Designing a minibinder against a bacteriocin immunity protein

The target is a bacteriocin immunity protein from Bacillota, or possibly one domain of it.

Target sequence: MTKYYLKMDNIMKNMFVVALNDELQAQSEQDECLEETKALLKKVSEYDLAQKRLQITAGEQRQIRKALNRLRSKYLAAGRYSDGIDKIIIQVAKLNTTRHMFW

Starting minibinder sequence: SEEEKKIEREARKLRREIRETAKEVRGKISEKELKEIERKLDEVVDKVAKSKDPKKLFKYVWLAIKDLKDGMFDAVIRRIEDLLKKAQ

Modelled complex:
Amino acid sequence: MTKYYLKMDNIMKNMFVVALNDELQAQSEQDECLEETKALLKKVSEYDLAQKRLQITAGEQRQIRKALNRLRSKYLAAGRYSDGIDKIIIQVAKLNTTRHMFW
Amino acid sequence: SEEEKKIEREARKLRREIRETAKEVRGKISEKELKEIERKLDEVVDKVAKSKDPKKLFKYVWLAIKDLKDGMFDAVIRRIEDLLKKAQ
């Protein structure tokens, strides 16, 4: 199982918690991903920022991106700016890139 | 100029990645919707390459392609709309 190490700060942690909680609330009790979302939310919520890097799997990376994109859509629908979410999505998306796709 | 050559090289790379990704996700979305996404991504690449700051915007084209690869189709559509606005 491939593991990635994400550099974490308080802003990113809080954004992940908000996004994952929102995703969890949107999921039905019968959603097969429900338990995975709960587990990831707990893992991020309990992450100690003194450790500086959060260890995640490829599946967890995709879950975080899905939740962030969902939150982004809500921001845009409410007329809010998405710049902060976009920056974080890029940071998460870069983790499993085996080569630099740009400049 | 050298900068223009780098922009053109990146645009060609992104177009190739769009084609490869479309092959990978065929069957996961209707052919009509996939063709429209491909067409819009091609337009996005062209407009971003001609925009004021291609380097800043190219990373979000890459992000859209990655979201497409991972089946996040709503995110792709939203990203395309944003990029077309920003690239004018």

All structures and outcomes here are computational predictions, and none has been measured.

Round 1. The binder changes L to K at position 14 and D to V at position 70. L14 has no regular target partner, while D70 rests against target R62 and forms a salt bridge with target R65. Predicted affinity is severely compromised, so the parent sequence stays. The variant cannot be placed reliably on the target. Valine cannot pair with arginine's positive charge, which may matter, but the lysine could also be responsible.

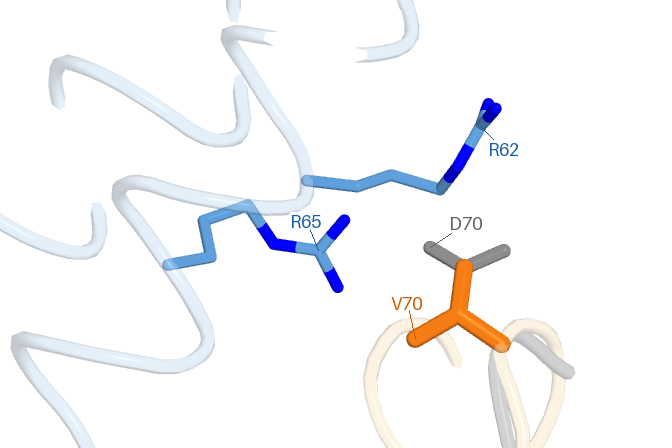
D to V at position 70 near target R62 and R65, overlaid on the parent's pose, with the old side chain gray, the new one orange and target residues blue. Each close-up shows one of several predicted models, with close polar atoms joined by dashes; the text follows the consensus of the predictions, so the two can differ.

Round 2. The mutations are E to K at position 17 and W to T at position 62. Both original residues touch target M101, and W62 also meets target F102. By the model's reckoning, this variant is a far weaker binder than the parent sequence, and it is dropped. Its position on the target is uncertain. Threonine is probably too small to cover these greasy loop residues, though the charge reversal at 17 may contribute.

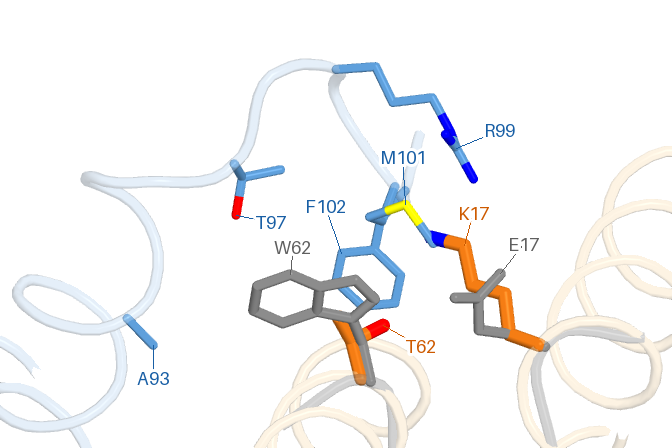
W to T at position 62 and E to K at position 17 near target R99, M101 and F102, overlaid on the parent's pose.

Round 3. Binder helix 1 changes L to V at position 14, where the leucine makes no consistent target contact. According to the prediction, the variant binds much worse than the parent sequence, which is retained. No dependable complex emerges, and the contacts do not explain why.

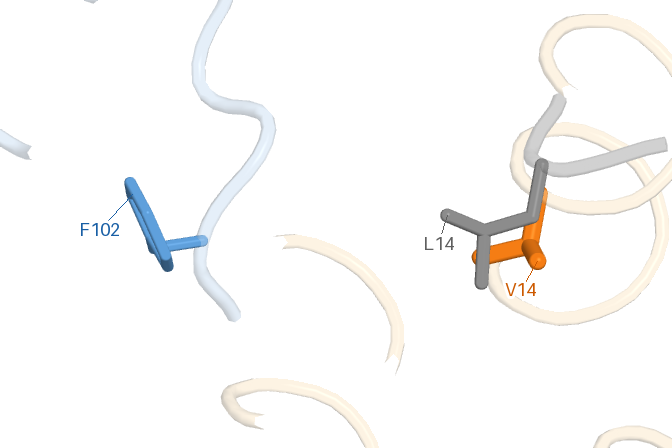
L to V at position 14, with target F102.

Round 4. The mutation is L to M at position 63, in binder helix 3. The leucine nestles against target I89 and I90. Here the swap sharply lowers predicted binding and is discarded. The model finds no convincing arrangement for the pair. Methionine is also hydrophobic, so its longer, more flexible chain may simply fit these isoleucines poorly.

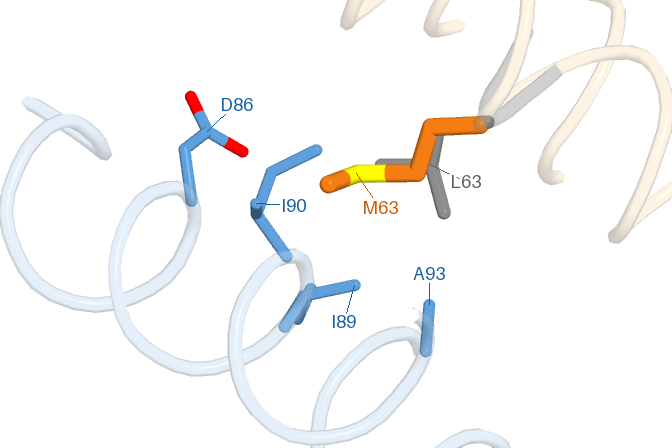
L to M at position 63 near target I89, I90 and A93, overlaid on the parent's pose.

Round 5. Binder helix 4 changes R to F at position 78 and R to K at position 79. R78 only grazes target R72 and S73. R79 lies against target R72, despite their shared charge, and forms a salt bridge with target D86. The prediction classes this mutant as strongly affinity-reducing, so neither change is kept. The variant has no trustworthy docking position. Lysine preserves the charge but lacks arginine's flat, hydrogen-bonding tip, a possible cause that cannot be separated from the new phenylalanine.

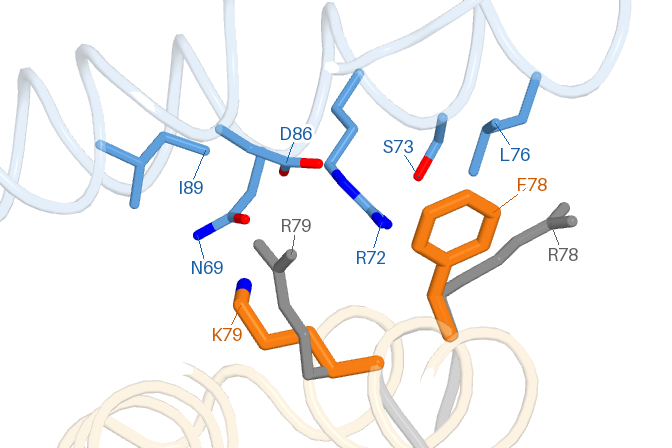
R to F at position 78 and R to K at position 79 near target R72, S73 and D86, overlaid on the parent's pose.

Round 6. The mutations are E to R at position 3 and L to A at position 63. E3 has no lasting target contact, whereas L63 covers target I89 and I90. Introducing the pair greatly lowers predicted affinity, and the parent sequence stands. How the variant would sit is unresolved. Alanine may leave a gap over the isoleucines, although the change at 3 is not ruled out.

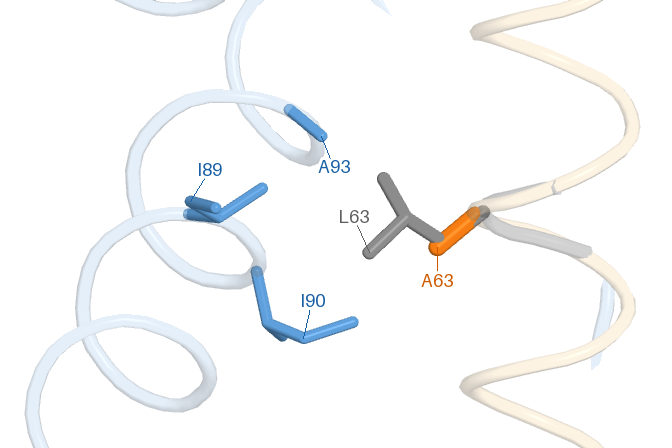
L to A at position 63 near target I89, I90 and A93, overlaid on the parent's pose.

Round 7. The binder changes K to Q at position 55 and L to K at position 63. K55 leans on target W103, and L63 on target I89 and I90. Computed affinity is badly compromised, and both mutations are set aside. The model cannot settle on a complex. Burying a charge against isoleucines is usually costly, making K63 the likelier culprit.

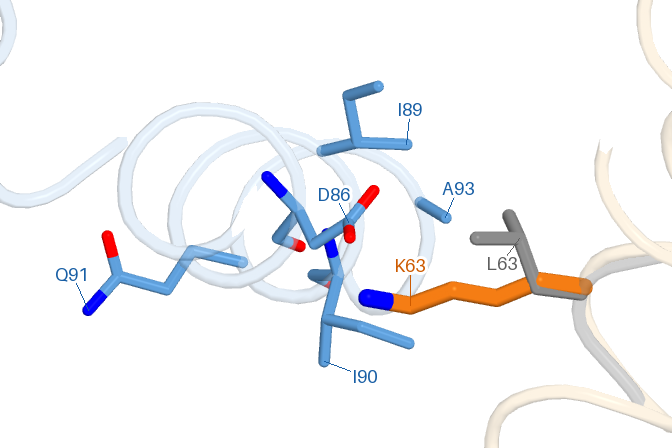
L to K at position 63 near target D86, I89 and I90, overlaid on the parent's pose.

Round 8. The mutations are L to F at position 14 and K to Q at position 59. L14 lacks a stable target partner, and K59 touches target F102. By the model's reckoning, this variant is a stronger binder, and it becomes the parent sequence. Both new residues meet target W103. Elsewhere, binder K6 reaches target F102, and binder W62 picks up target I90 and K94. An added ring and one less positive charge may suit the target's aromatic tail, but neither mutation can claim the gain alone.

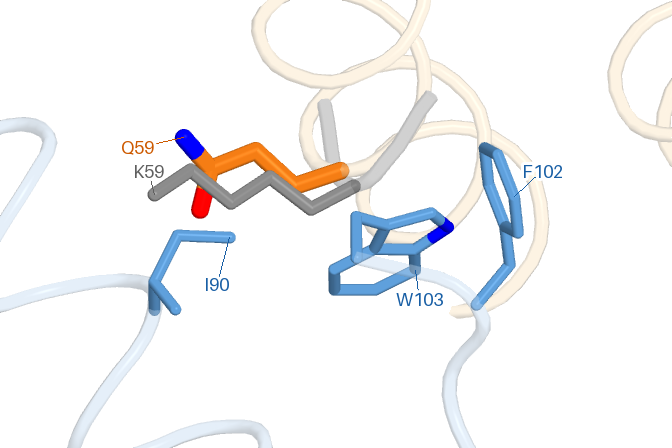
K to Q at position 59, with target I90, F102 and W103.

Round 9. The mutation is L to V at position 63, the binder residue covering target I89 and I90. According to the prediction, the variant binds better than the parent sequence and replaces it. Valine still touches both isoleucines. Binder D67 gains a hydrogen bond to target N69, and binder M72 reaches target K66. Meanwhile, binder K6 and E10 leave target F102, and binder Q59 leaves target W103. A compact, branched side chain may let the helix settle more snugly while still filling the site.

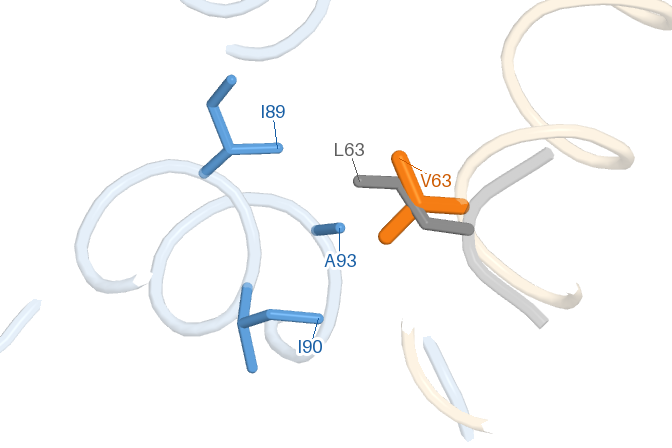
L to V at position 63, with target I89, I90 and A93.

Round 10. The binder changes E to D at position 10 and R to F at position 79. E10 now has no regular target partner, while R79 touches target R72 and pairs with target D86. Here the mutations lower predicted binding steeply and are not carried forward. D10 finds no partner either, and F79 keeps the R72 contact but cannot make the salt bridge. Binder Y60 gains a hydrogen bond to target D86, and binder Q59 meets target I90. However, binder K55 loses target W103, and binder D67 loses target N69. The missing salt bridge is a plausible cause, though it is not tested alone.

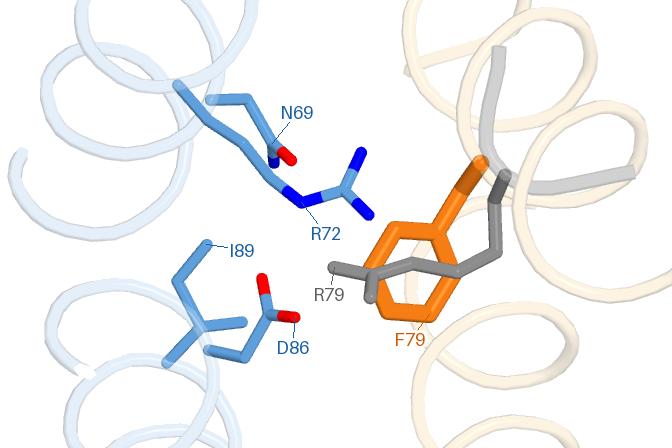
R to F at position 79, with target N69, R72, D86 and I89.

Round 11. The mutations are Y to L at position 60 and W to F at position 62. Y60 lies over target D86 and I90, and W62 now spans target A93, K94, T97 and M101. The prediction classes this mutant as affinity-enhancing, making it the new parent sequence. L60 and F62 keep those same partners, and binder Q59 adds a contact with target I90. Smaller hydrophobic side chains may cover this surface with less crowding, though their separate effects are unknown.

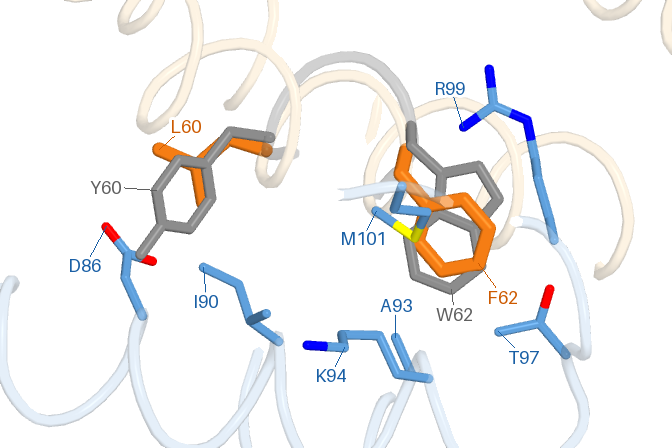
Y to L at position 60 and W to F at position 62, with target D86, I90, A93, K94, T97 and M101.

Round 12. The binder changes K to I at position 13 and K to Q at position 55. K13 just brushes target R99, and K55 rests on target W103. Introducing both keeps predicted affinity about level, so the parent sequence stays. I13 has no consistent target contact, while Q55 still meets W103. That contact apparently needs no positive charge, which adds to the suspicion on K63 in round 7.

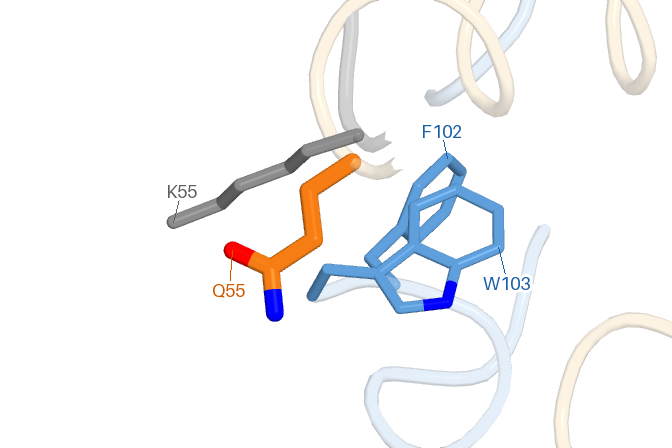
K to Q at position 55, with target F102 and W103.

Round 13. The mutation is D to E at position 67. This binder aspartate forms a salt bridge with target R65 and a hydrogen bond with target N69. Predicted affinity is compromised, and the aspartate is retained. The binder adopts a different pose, with E67 touching target I11 and hydrogen bonding to target N14. Since the charge is unchanged, the original site may depend on aspartate's shorter reach.

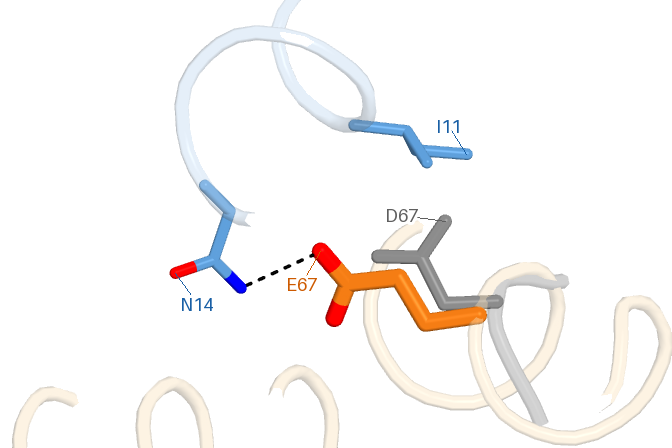
D to E at position 67 with target I11 and N14, the parent binder overlaid on the variant's pose.

Round 14. The mutations are K to F at position 66 and D to S at position 67. Binder K66 lies against target A93 and R65, with a backbone hydrogen bond to R65 despite their like charges. D67 pairs with target R65 and N69. By the model's reckoning, the variant is a much weaker binder than the parent sequence, and it is dropped. No reliable placement is found. Serine gives up the salt bridge and phenylalanine adds bulk beside it, so either could disrupt the site.

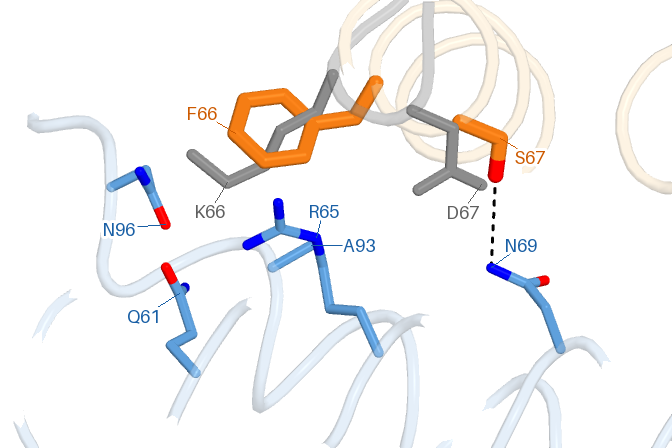
K to F at position 66 and D to S at position 67, with target R65, N69 and A93.

Round 15. Binder helix 4 changes D to E at position 82, where the aspartate forms a salt bridge with target R72. According to the prediction, the variant binds about as well as the parent sequence, which remains in place. E82 keeps the bridge but approaches the negative charge of target D86. Binder K86 loses its salt bridge to that residue, and binder K55 loses target W103. This position seems to accommodate either acid.

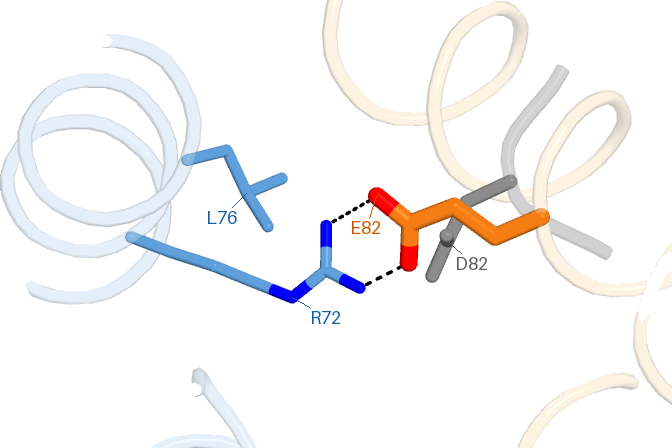
D to E at position 82, with target R72 and L76.

Round 16. The mutations are E to N at position 17 and P to I at position 54. E17 now forms a salt bridge with target R99, while P54 has no regular target partner. Here predicted binding holds roughly steady, and the pair is not adopted. Neither new residue makes a lasting target contact, and binder R78 loses its hydrogen bond to target S73. The R99 bridge may contribute little, unless the isoleucine offsets its loss.

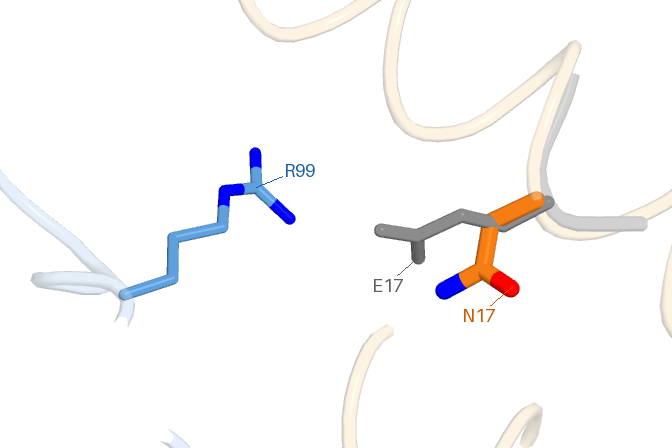
E to N at position 17, with target R99.

Round 17. The mutation is K to N at position 55, where the binder's lysine touches target W103. The prediction classes this mutant as roughly affinity-neutral, leaving the parent sequence unchanged. N55 makes no stable target contact. Binder Q59 gains a hydrogen bond to target K94, while binder F62 loses target T97. Together with round 12, this suggests that the lysine is dispensable.

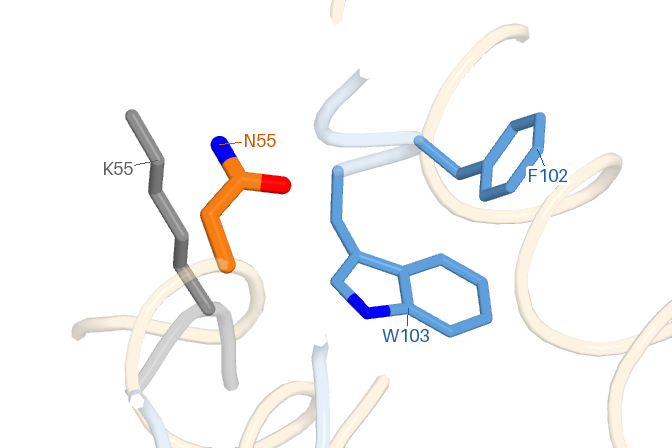
K to N at position 55, with target F102 and W103.

The best design is the one from round 11. It carries L to F at position 14, K to Q at 59, Y to L at 60, W to F at 62 and L to V at 63. It is predicted to bind far better than the starting design, with a confidently modelled interface.

Final minibinder sequence: SEEEKKIEREARKFRREIRETAKEVRGKISEKELKEIERKLDEVVDKVAKSKDPKKLFQLVFVAIKDLKDGMFDAVIRRIEDLLKKAQ

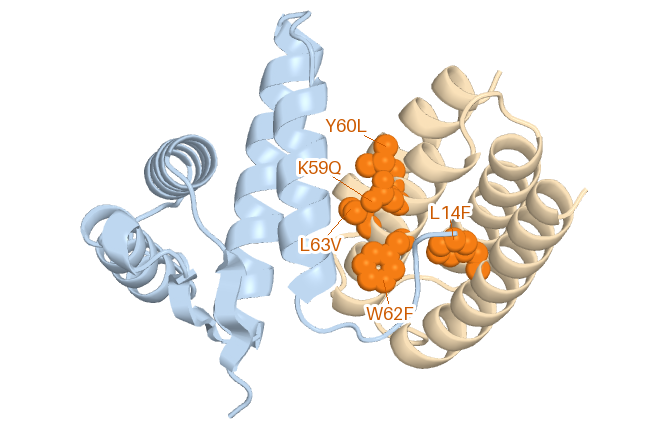
The final complex, with the target pale blue, the binder pale orange and side chains that differ from the start as orange spheres.

The predictions favor a closely fitted hydrophobic center on binder helix 3. Position 63 does best with valine against target I89 and I90. Methionine there fares poorly, as do variants containing alanine or lysine. Leucine at 60, over target D86 and I90, is favored together with phenylalanine at 62, over target A93, K94, T97 and M101. Phenylalanine at 14 and glutamine at 59 also help as a pair, while valine at 14 is one to avoid.

Around that center, the predictions favor charges that complement the target. Binder D67 and D70 pair with target R65, binder R79 with target D86, and an acid at binder position 82 with target R72. Position 67 prefers the short aspartate to glutamate. Keeping binder K66, D70 and R79 is the cautious choice, since every variant replacing them fares badly, although each also carries another mutation. Binder positions 13, 17, 54 and 55 look more forgiving, with the substitutions tried in the later rounds barely changing predicted binding.